# Nanobody variants against a Cupriavidus response regulator receiver domain-containing protein

Target sequence: MPSTAAQPLTTPTTTPASASSPAAGWPRIVVADDHPFCLMALEQELRAAIDCEIVSCEHGHAAWAALRARPAAMLLTDLDLPGMDGLTLARSIRNLEQRDDTPRLPIVAVTATAAGEKAQACLTAGIDVVLQKPVTAAMLGGVLGELL

Starting nanobody (VHH), numbered sequentially along the chain: QVQLVESGGGLVQAGGSLRLSCAASGLTSSINTMAWFRRAPGKEREFVAAILWPVAMTYYADSVKGRFTISRDHAKNTVSLQMNSLRPEDTAVYYCAATLMFLGPAGSREYLYDYWGQGTRVTVSA

Structure prediction before any mutation:
């Protein structure tokens, strides 16, 4: 059966009932990284750790669109995304949450190089955790358990 | 592998001060956040303070703000907790913790820490 999470209400034409989606209650996790191997590795680690719906994005605008289309339980984002970078993405999410008075989305940054100033900028932008690549199963397990 | 060793605990009068230290050894170049937690008798372990290793950003539990200061000794690869204006309710075993992750306010979440010391006991008498 096809997998579908809850969708925004729209006024549809007469349509058949939706096909089945991922198991009800699965958290939707948006993952943004412009390197396909990094996306694949992170997807693999997520699937090993939890039953979840993963939305993989290769640039920041796609992640932004995915987050606006449906509620997500968490964003995992690289910082060096083409177009809208990870810091801009995080700031945009926090601004929207404040404007719309919506719940805080857990945002986790994943970066190849972690300098203290870069990590400080991330945390100031409203990112909750910064992970240095490679992301391990232990790191993800802790982040998922504490922030979902 | 990282090992953490706390020191500086002891008995102190209410209103007094005490300084705890946590020495990190092993593969310490991978440590990015260090923290202090404490467990009072009959209570669950609770967050006290955290510090990001490279830039010294700090976070405190509300109960200790203004009285406790977390800092690092760059030369000795150590983190310290200066505890001033101590109260009997600060009596606890204090634990040092560390993680590879850069944690902001999430640094209060004990299960994000990978490495733990064995603790040092602080007793504050009335």
């Amino acid at each position: 059966m096809p997998s579908t999470a809850a969708q925004p209400l729209t006024t549809p034409t007469t349509t058949p009932a939706s096909a089945s989606s991922p198991a009800a209650g699965w958290p939707r996790i948006v993952v943004a990284d412009d390197h396909p191997f990094c996306l694949m590795a992170l997807e693999q680690e997520l699937r090993a750790a939890i039953d979840c719906e993963i939305v993989s994005c290769e640039h920041g605008h796609a992640a932004w669109a995915a987050l606006r289309a449906r509620p997500a339980a968490m964003l995992l984002t690289d910082l060096d995304l083409p177009g809208m970078d990870g810091l801009t993405l995080a700031r945009s999410i926090r601004n929207l949450e404040q404007r719309d008075d919506t719940p805080r989305l857990p945002i986790v940054a994943v970066t190849a190089t972690a300098a203290g100033e870069k990590a400080q900028a991330c945390l100031t932008a409203g990112i909750d955790v910064v992970l240095q690549k490679p992301v391990t199963a232990a790191m993800l397990g802790g982040v998922l358990g504490e922030l979902l | 592998q990282v090992q953490l060793v706390e020191s500086g605990g002891g008995l102190v009068q209410a209103g007094g001060s005490l300084r705890l230290s946590c020495a990190a050894s092993g593969l310490t170049s991978s440590i990015n956040t260090m923290a202090w937690f404490r467990r009072a008798p009959g209570k669950e372990r609770e967050f006290v303070a955290a510090i990001l290793w490279p830039v010294a950003m700090t976070y405190y539990a509300d109960s200790v703000k203004g009285r406790f200061t977390i800092s690092r000794d760059h030369a000795k690869n150590t983190v310290s907790l200066q505890m001033n204006s101590l109260r009997p309710e600060d009596t606890a075993v204090y634990y040092c913790a560390a993680t590879l992750m850069f944690l902001g306010p999430a640094g209060s979440r004990e299960y994000l820490y990978d490495y733990w010391g064995q603790g040092t006991r602080v007793t504050v008498s009335a």

All structures and binding effects described here were computed, and none was measured.

## The CDR3 loop

Gly104Ile, in CDR3, gave a large predicted loss against the starting design, the initial reference. The glycine had only grazed target Leu123 and Asp128, and the mutant could not be placed reliably on the target. The loop may need glycine's small size or backbone freedom here.

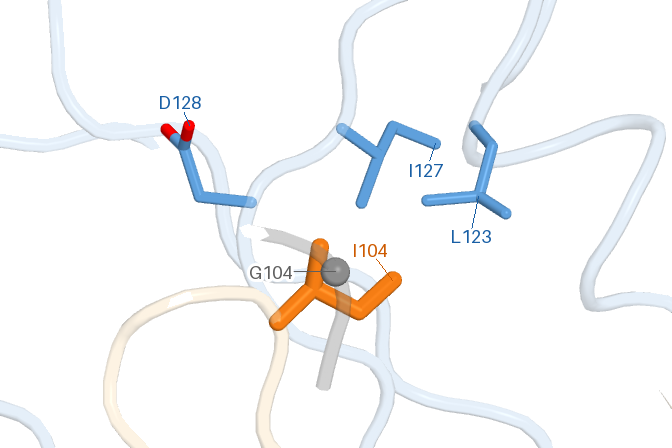
Gly104Ile beside target Leu123, Ile127 and Asp128, with the old residue in gray, the new side chain in orange and target residues in blue. These views use one predicted model apiece and draw its polar contacts as dashes; the text goes by what most predictions agree on, which may be fewer bonds.

Tyr111Arg outperformed the reference in silico. The tyrosine had rested against target Glu146, and arginine kept that contact while adding a salt bridge, so charge complementarity probably explained the gain. This mutant became the reference.

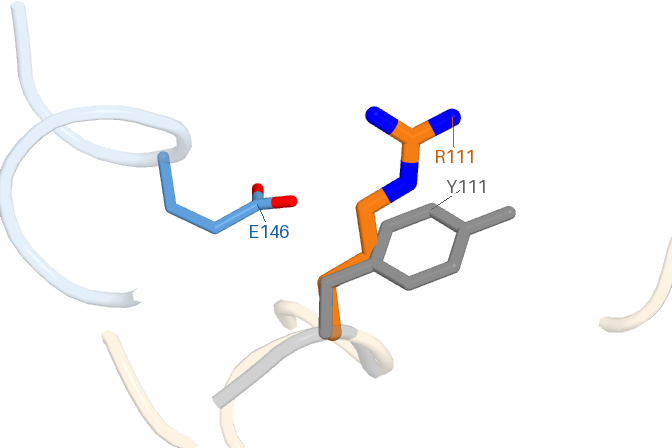
Tyr111Arg beside target Glu146.

The predicted effect of Leu112Phe was negative. Leucine had lain against Gly142, Val143 and Glu146 on a target helix, and phenylalanine reached target Leu147 as well. Despite that added contact, the rigid ring may have fitted the helix surface less well, and leucine was retained.

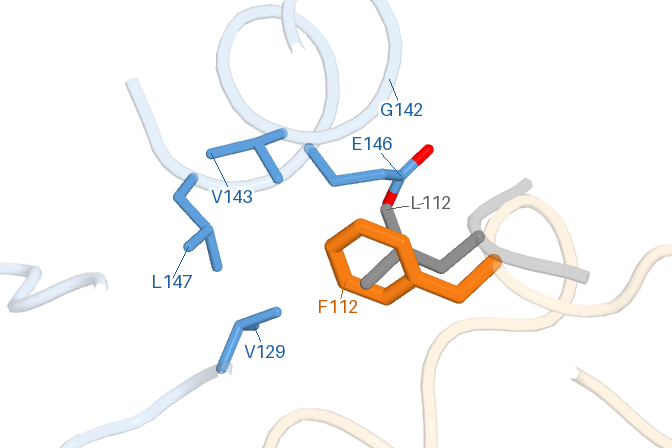
Leu112Phe with target Val129, Gly142, Val143, Glu146 and Leu147.

Phe102Tyr left predicted binding essentially unchanged. Both rings nestled against target Ala114, Ala119 and Val130, and both residues formed a main-chain hydrogen bond with the strand at Val130. Tyrosine added a hydrogen bond to the backbone of target Ala114, which perhaps only repaid the cost of removing water from its hydroxyl. The edit was not carried forward.

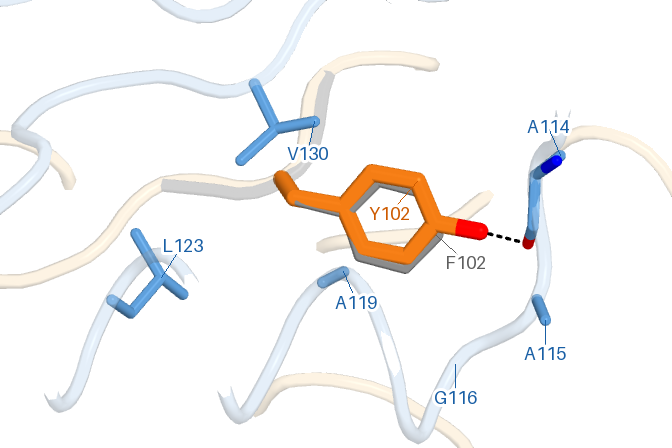
Phe102Tyr with target residues including Ala114, Ala119 and Val130.

At the same position, Phe102Glu was computed to be strongly unfavorable. No dependable model of the complex emerged, so the new contacts were unknown. A carboxylate was presumably a poor match for the nonpolar target patch that had accommodated either aromatic ring.

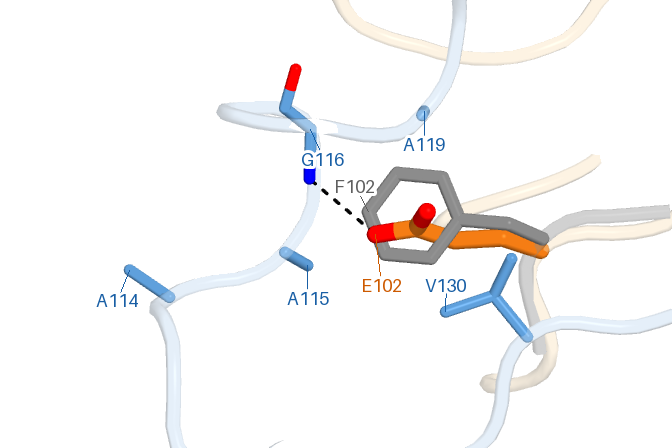
Phe102Glu with target Ala114, Ala115, Gly116, Ala119 and Val130.

Leu103Trp underperformed the reference by a wide margin in silico. Leucine had leaned on the target strand at Val129, whereas the mutant's binding mode was uncertain. The indole may have been too bulky for this site.

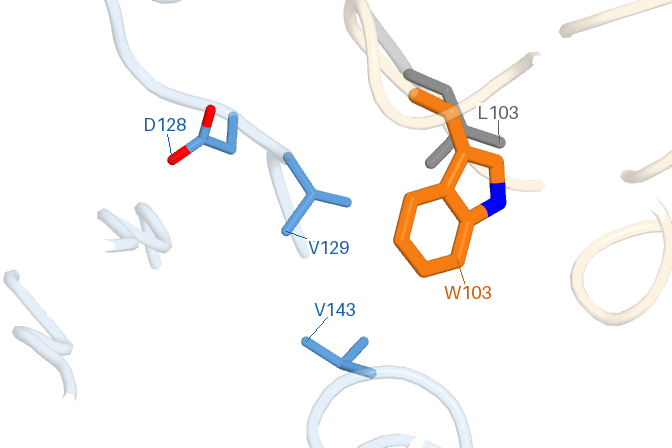
Leu103Trp near target Asp128, Val129 and Val143.

Arg109Asn was predicted to diminish binding. In the reference, arginine lay along target Glu146, forming a salt bridge with its side chain and a hydrogen bond with its backbone. The shorter, neutral asparagine stayed in contact but made neither bond, a likely cause of the loss. Binder Met57 also lost its contact with target Leu123.

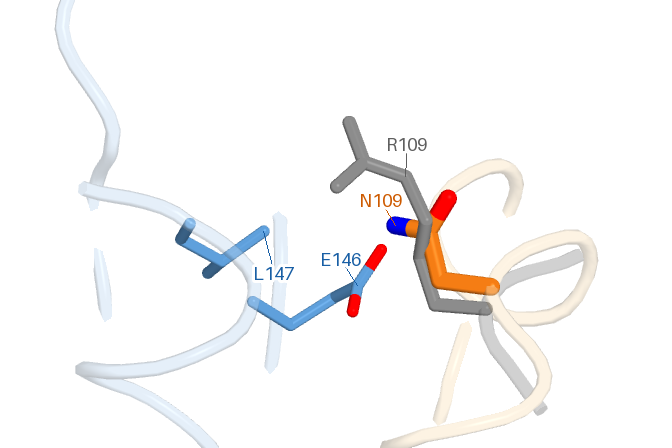
Arg109Asn beside target Glu146 and Leu147.

## CDR2 and the facing helix

Pro54Ser, in CDR2, produced a predicted gain and was carried into the reference. Proline had pressed against target Gly116, while serine only brushed it, so the contacts did not explain the result. Relief of proline's backbone constraint was one possibility.

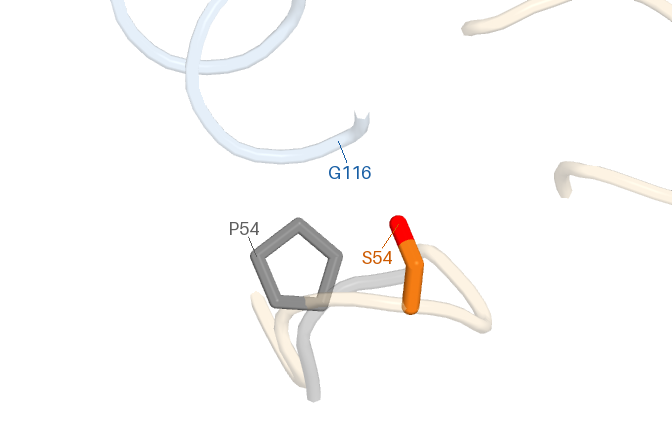
Pro54Ser near target Gly116, with the old binder superimposed on the new pose.

Next door, Val55Gln was computed to be unfavorable. Valine had sat against target Gly116 and Gln120, but glutamine made only glancing contact with them, and binder Leu100 lost its contact with target Met139. A compact nonpolar side chain seemed to suit this helix face better than a long polar one.

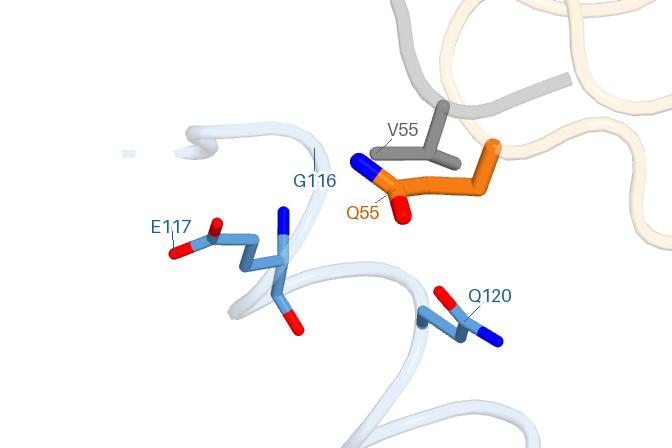
Val55Gln with target Gly116, Glu117 and Gln120.

Tyr59Leu led to a predicted loss. Tyrosine had been in marginal contact with target Leu123, and leucine had no consistent partner on the target. So faint a contact explained little, although the ring may have helped support CDR2.

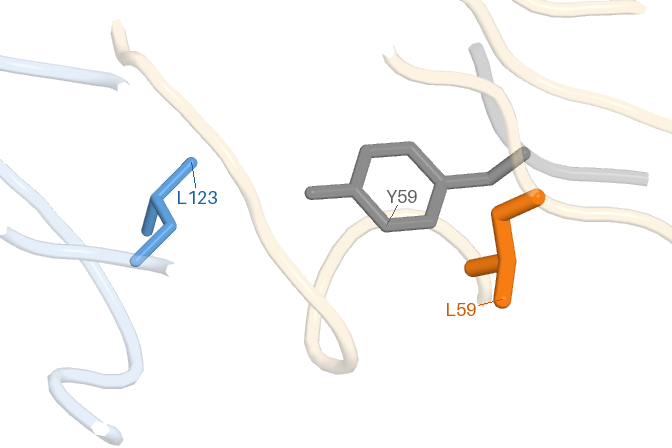
Tyr59Leu near target Leu123.

## Interface positions across the three loops

Leu100Ser, in CDR3, was predicted to boost binding, and this mutant became the reference. Leucine's packing against target Met139 dwindled to a light touch with serine, and binder Arg111 lost its salt bridge to target Glu146. Neither change accounted for the gain, which might instead have reflected a small polar residue letting the loop settle differently.

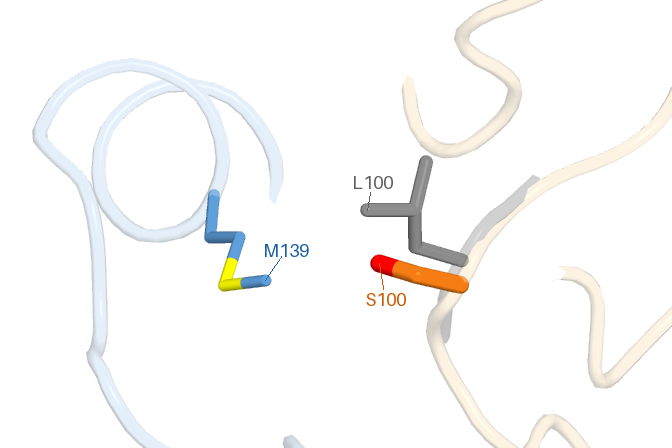
Leu100Ser beside target Met139.

The CDR2 edit Met57Ser was roughly neutral in silico and was not kept. Methionine had covered target Gln120 and Leu123, whereas serine formed a hydrogen bond with Gln120. The polar interaction apparently offset the lost packing.

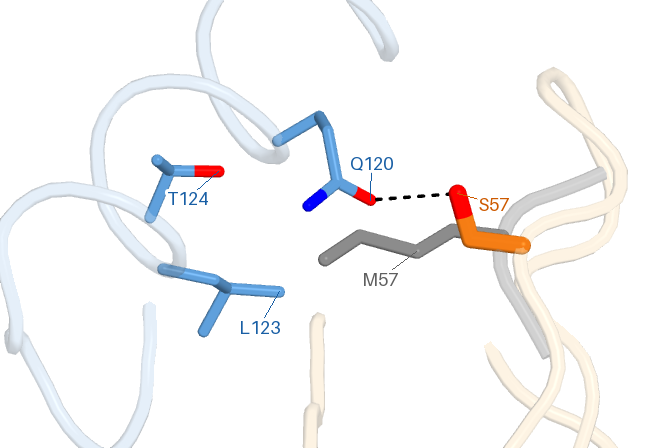
Met57Ser with target Gln120, Leu123 and Thr124.

For Asn32Thr, in CDR1, the predicted effect was negative. Asparagine had made no persistent contact with the target, and threonine merely skimmed target Gln132. The contacts offered no explanation.

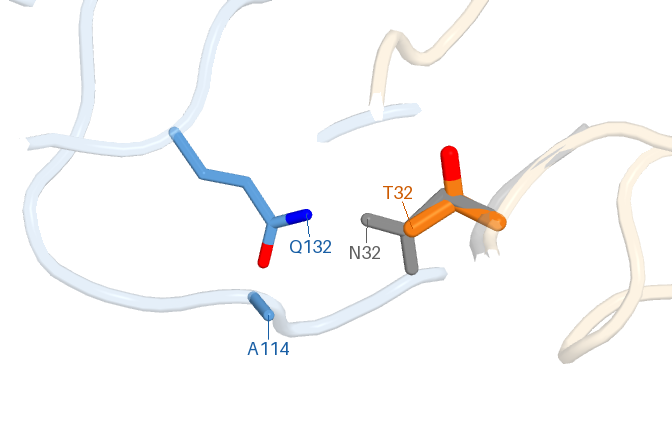
Asn32Thr near target Ala114 and Gln132.

## CDR3 and CDR2 against the helices and strand

Arg109Val was predicted to diminish binding sharply. Like asparagine, valine still touched target Glu146 but gave up arginine's salt bridge and its hydrogen bond to the target backbone. Binder Arg111 regained its own salt bridge to that glutamate without rescuing the mutant, suggesting that the two arginines were not interchangeable.

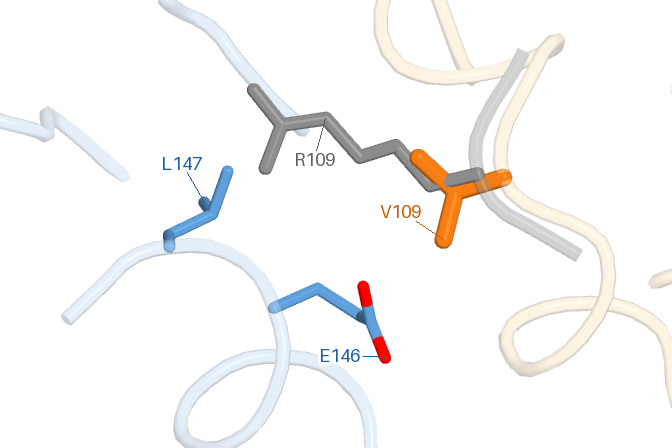
Arg109Val beside target Glu146 and Leu147.

Leu103Met underperformed in silico. Both side chains contacted target Val129, and the mutant even gained a main-chain hydrogen bond between binder Gly104 and target Asp128, plus the salt bridge from binder Arg111 to target Glu146. The contacts thus left the loss unexplained, although together with the tryptophan result it hinted at a preference for leucine's compact, branched shape.

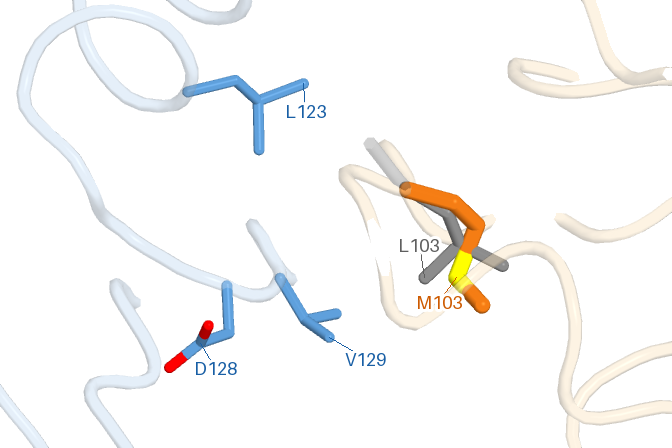
Leu103Met with target Leu123, Asp128 and Val129.

A predicted loss followed from Leu52Val in CDR2. Leucine had rested on target Leu123, which valine scarcely reached. Shortening the side chain probably weakened this hydrophobic contact.

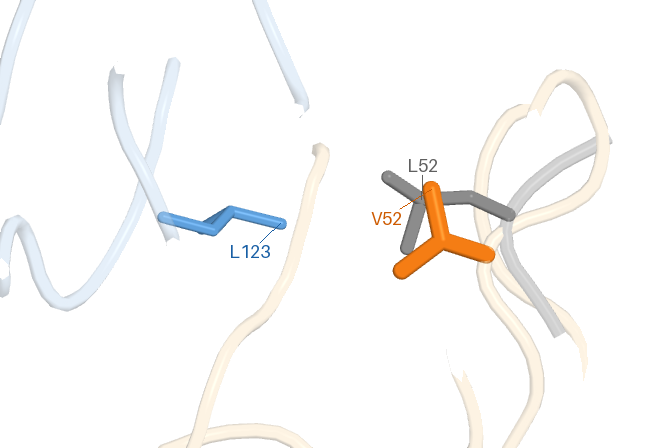
Leu52Val beside target Leu123.

Leu112Tyr, in CDR3, was computed to be highly unfavorable. Tyrosine kept leucine's contacts with target Gly142, Val143 and Glu146 and added Val129, but binder Arg109 lost its hydrogen bond to the backbone of target Glu146. As with phenylalanine, the ring seemed a poor fit, and here it may also have displaced the nearby arginine.

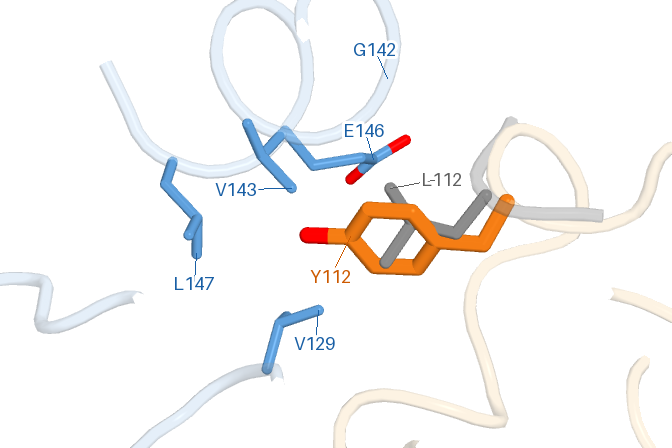
Leu112Tyr with target Val129, Gly142, Val143, Glu146 and Leu147.

## The whole interface

The best design overall combined Pro54Ser, Leu100Ser and Tyr111Arg, the only edits carried forward. It far outperformed the starting nanobody in silico, and its interface was modelled with confidence.

Final sequence: QVQLVESGGGLVQAGGSLRLSCAASGLTSSINTMAWFRRAPGKEREFVAAILWSVAMTYYADSVKGRFTISRDHAKNTVSLQMNSLRPEDTAVYYCAATSMFLGPAGSRERLYDYWGQGTRVTVSA

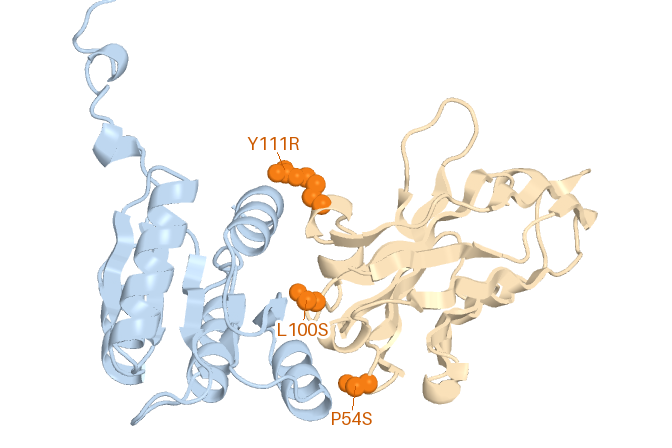
The final complex, with the target in pale blue, the binder in pale orange and the side chains changed by Pro54Ser, Leu100Ser and Tyr111Arg as orange spheres.

The predictions favored a binder that laid a hydrophobic stretch of CDR3 along the target strand from Val129 to Leu131. Binder position 102 called for an aromatic ring, phenylalanine or tyrosine, with its main chain hydrogen-bonded to target Val130, followed by leucine at 103 and glycine at 104. Binder Met101, which was never varied, contacted target Val129, Leu131, Met139 and Val143.

At the target helix bearing Glu146, the predictions favored arginine at binder positions 109 and 111 and leucine at 112. In the final model, binder Arg109 supplied the salt bridge and the hydrogen bond to the target backbone, while binder Arg111 lay against target Gly145 and Glu146. Facing the target helix from Gly116 to Leu123, the preferred CDR2 had nonpolar Leu52 and Val55, with Tyr59 at the margin and either methionine or serine at 57. Serine was favored at binder positions 54 and 100 despite making little contact.

The binder changes to avoid, according to the predictions, were glutamate at 102, tryptophan or methionine at 103, bulk at 104, short neutral residues at 109, aromatic rings at 112, a shorter side chain at 52, a long polar one at 55, leucine at 59 and threonine at 32. Overall, matching the target's local shape and charge appeared to matter more for predicted binding than adding contacts.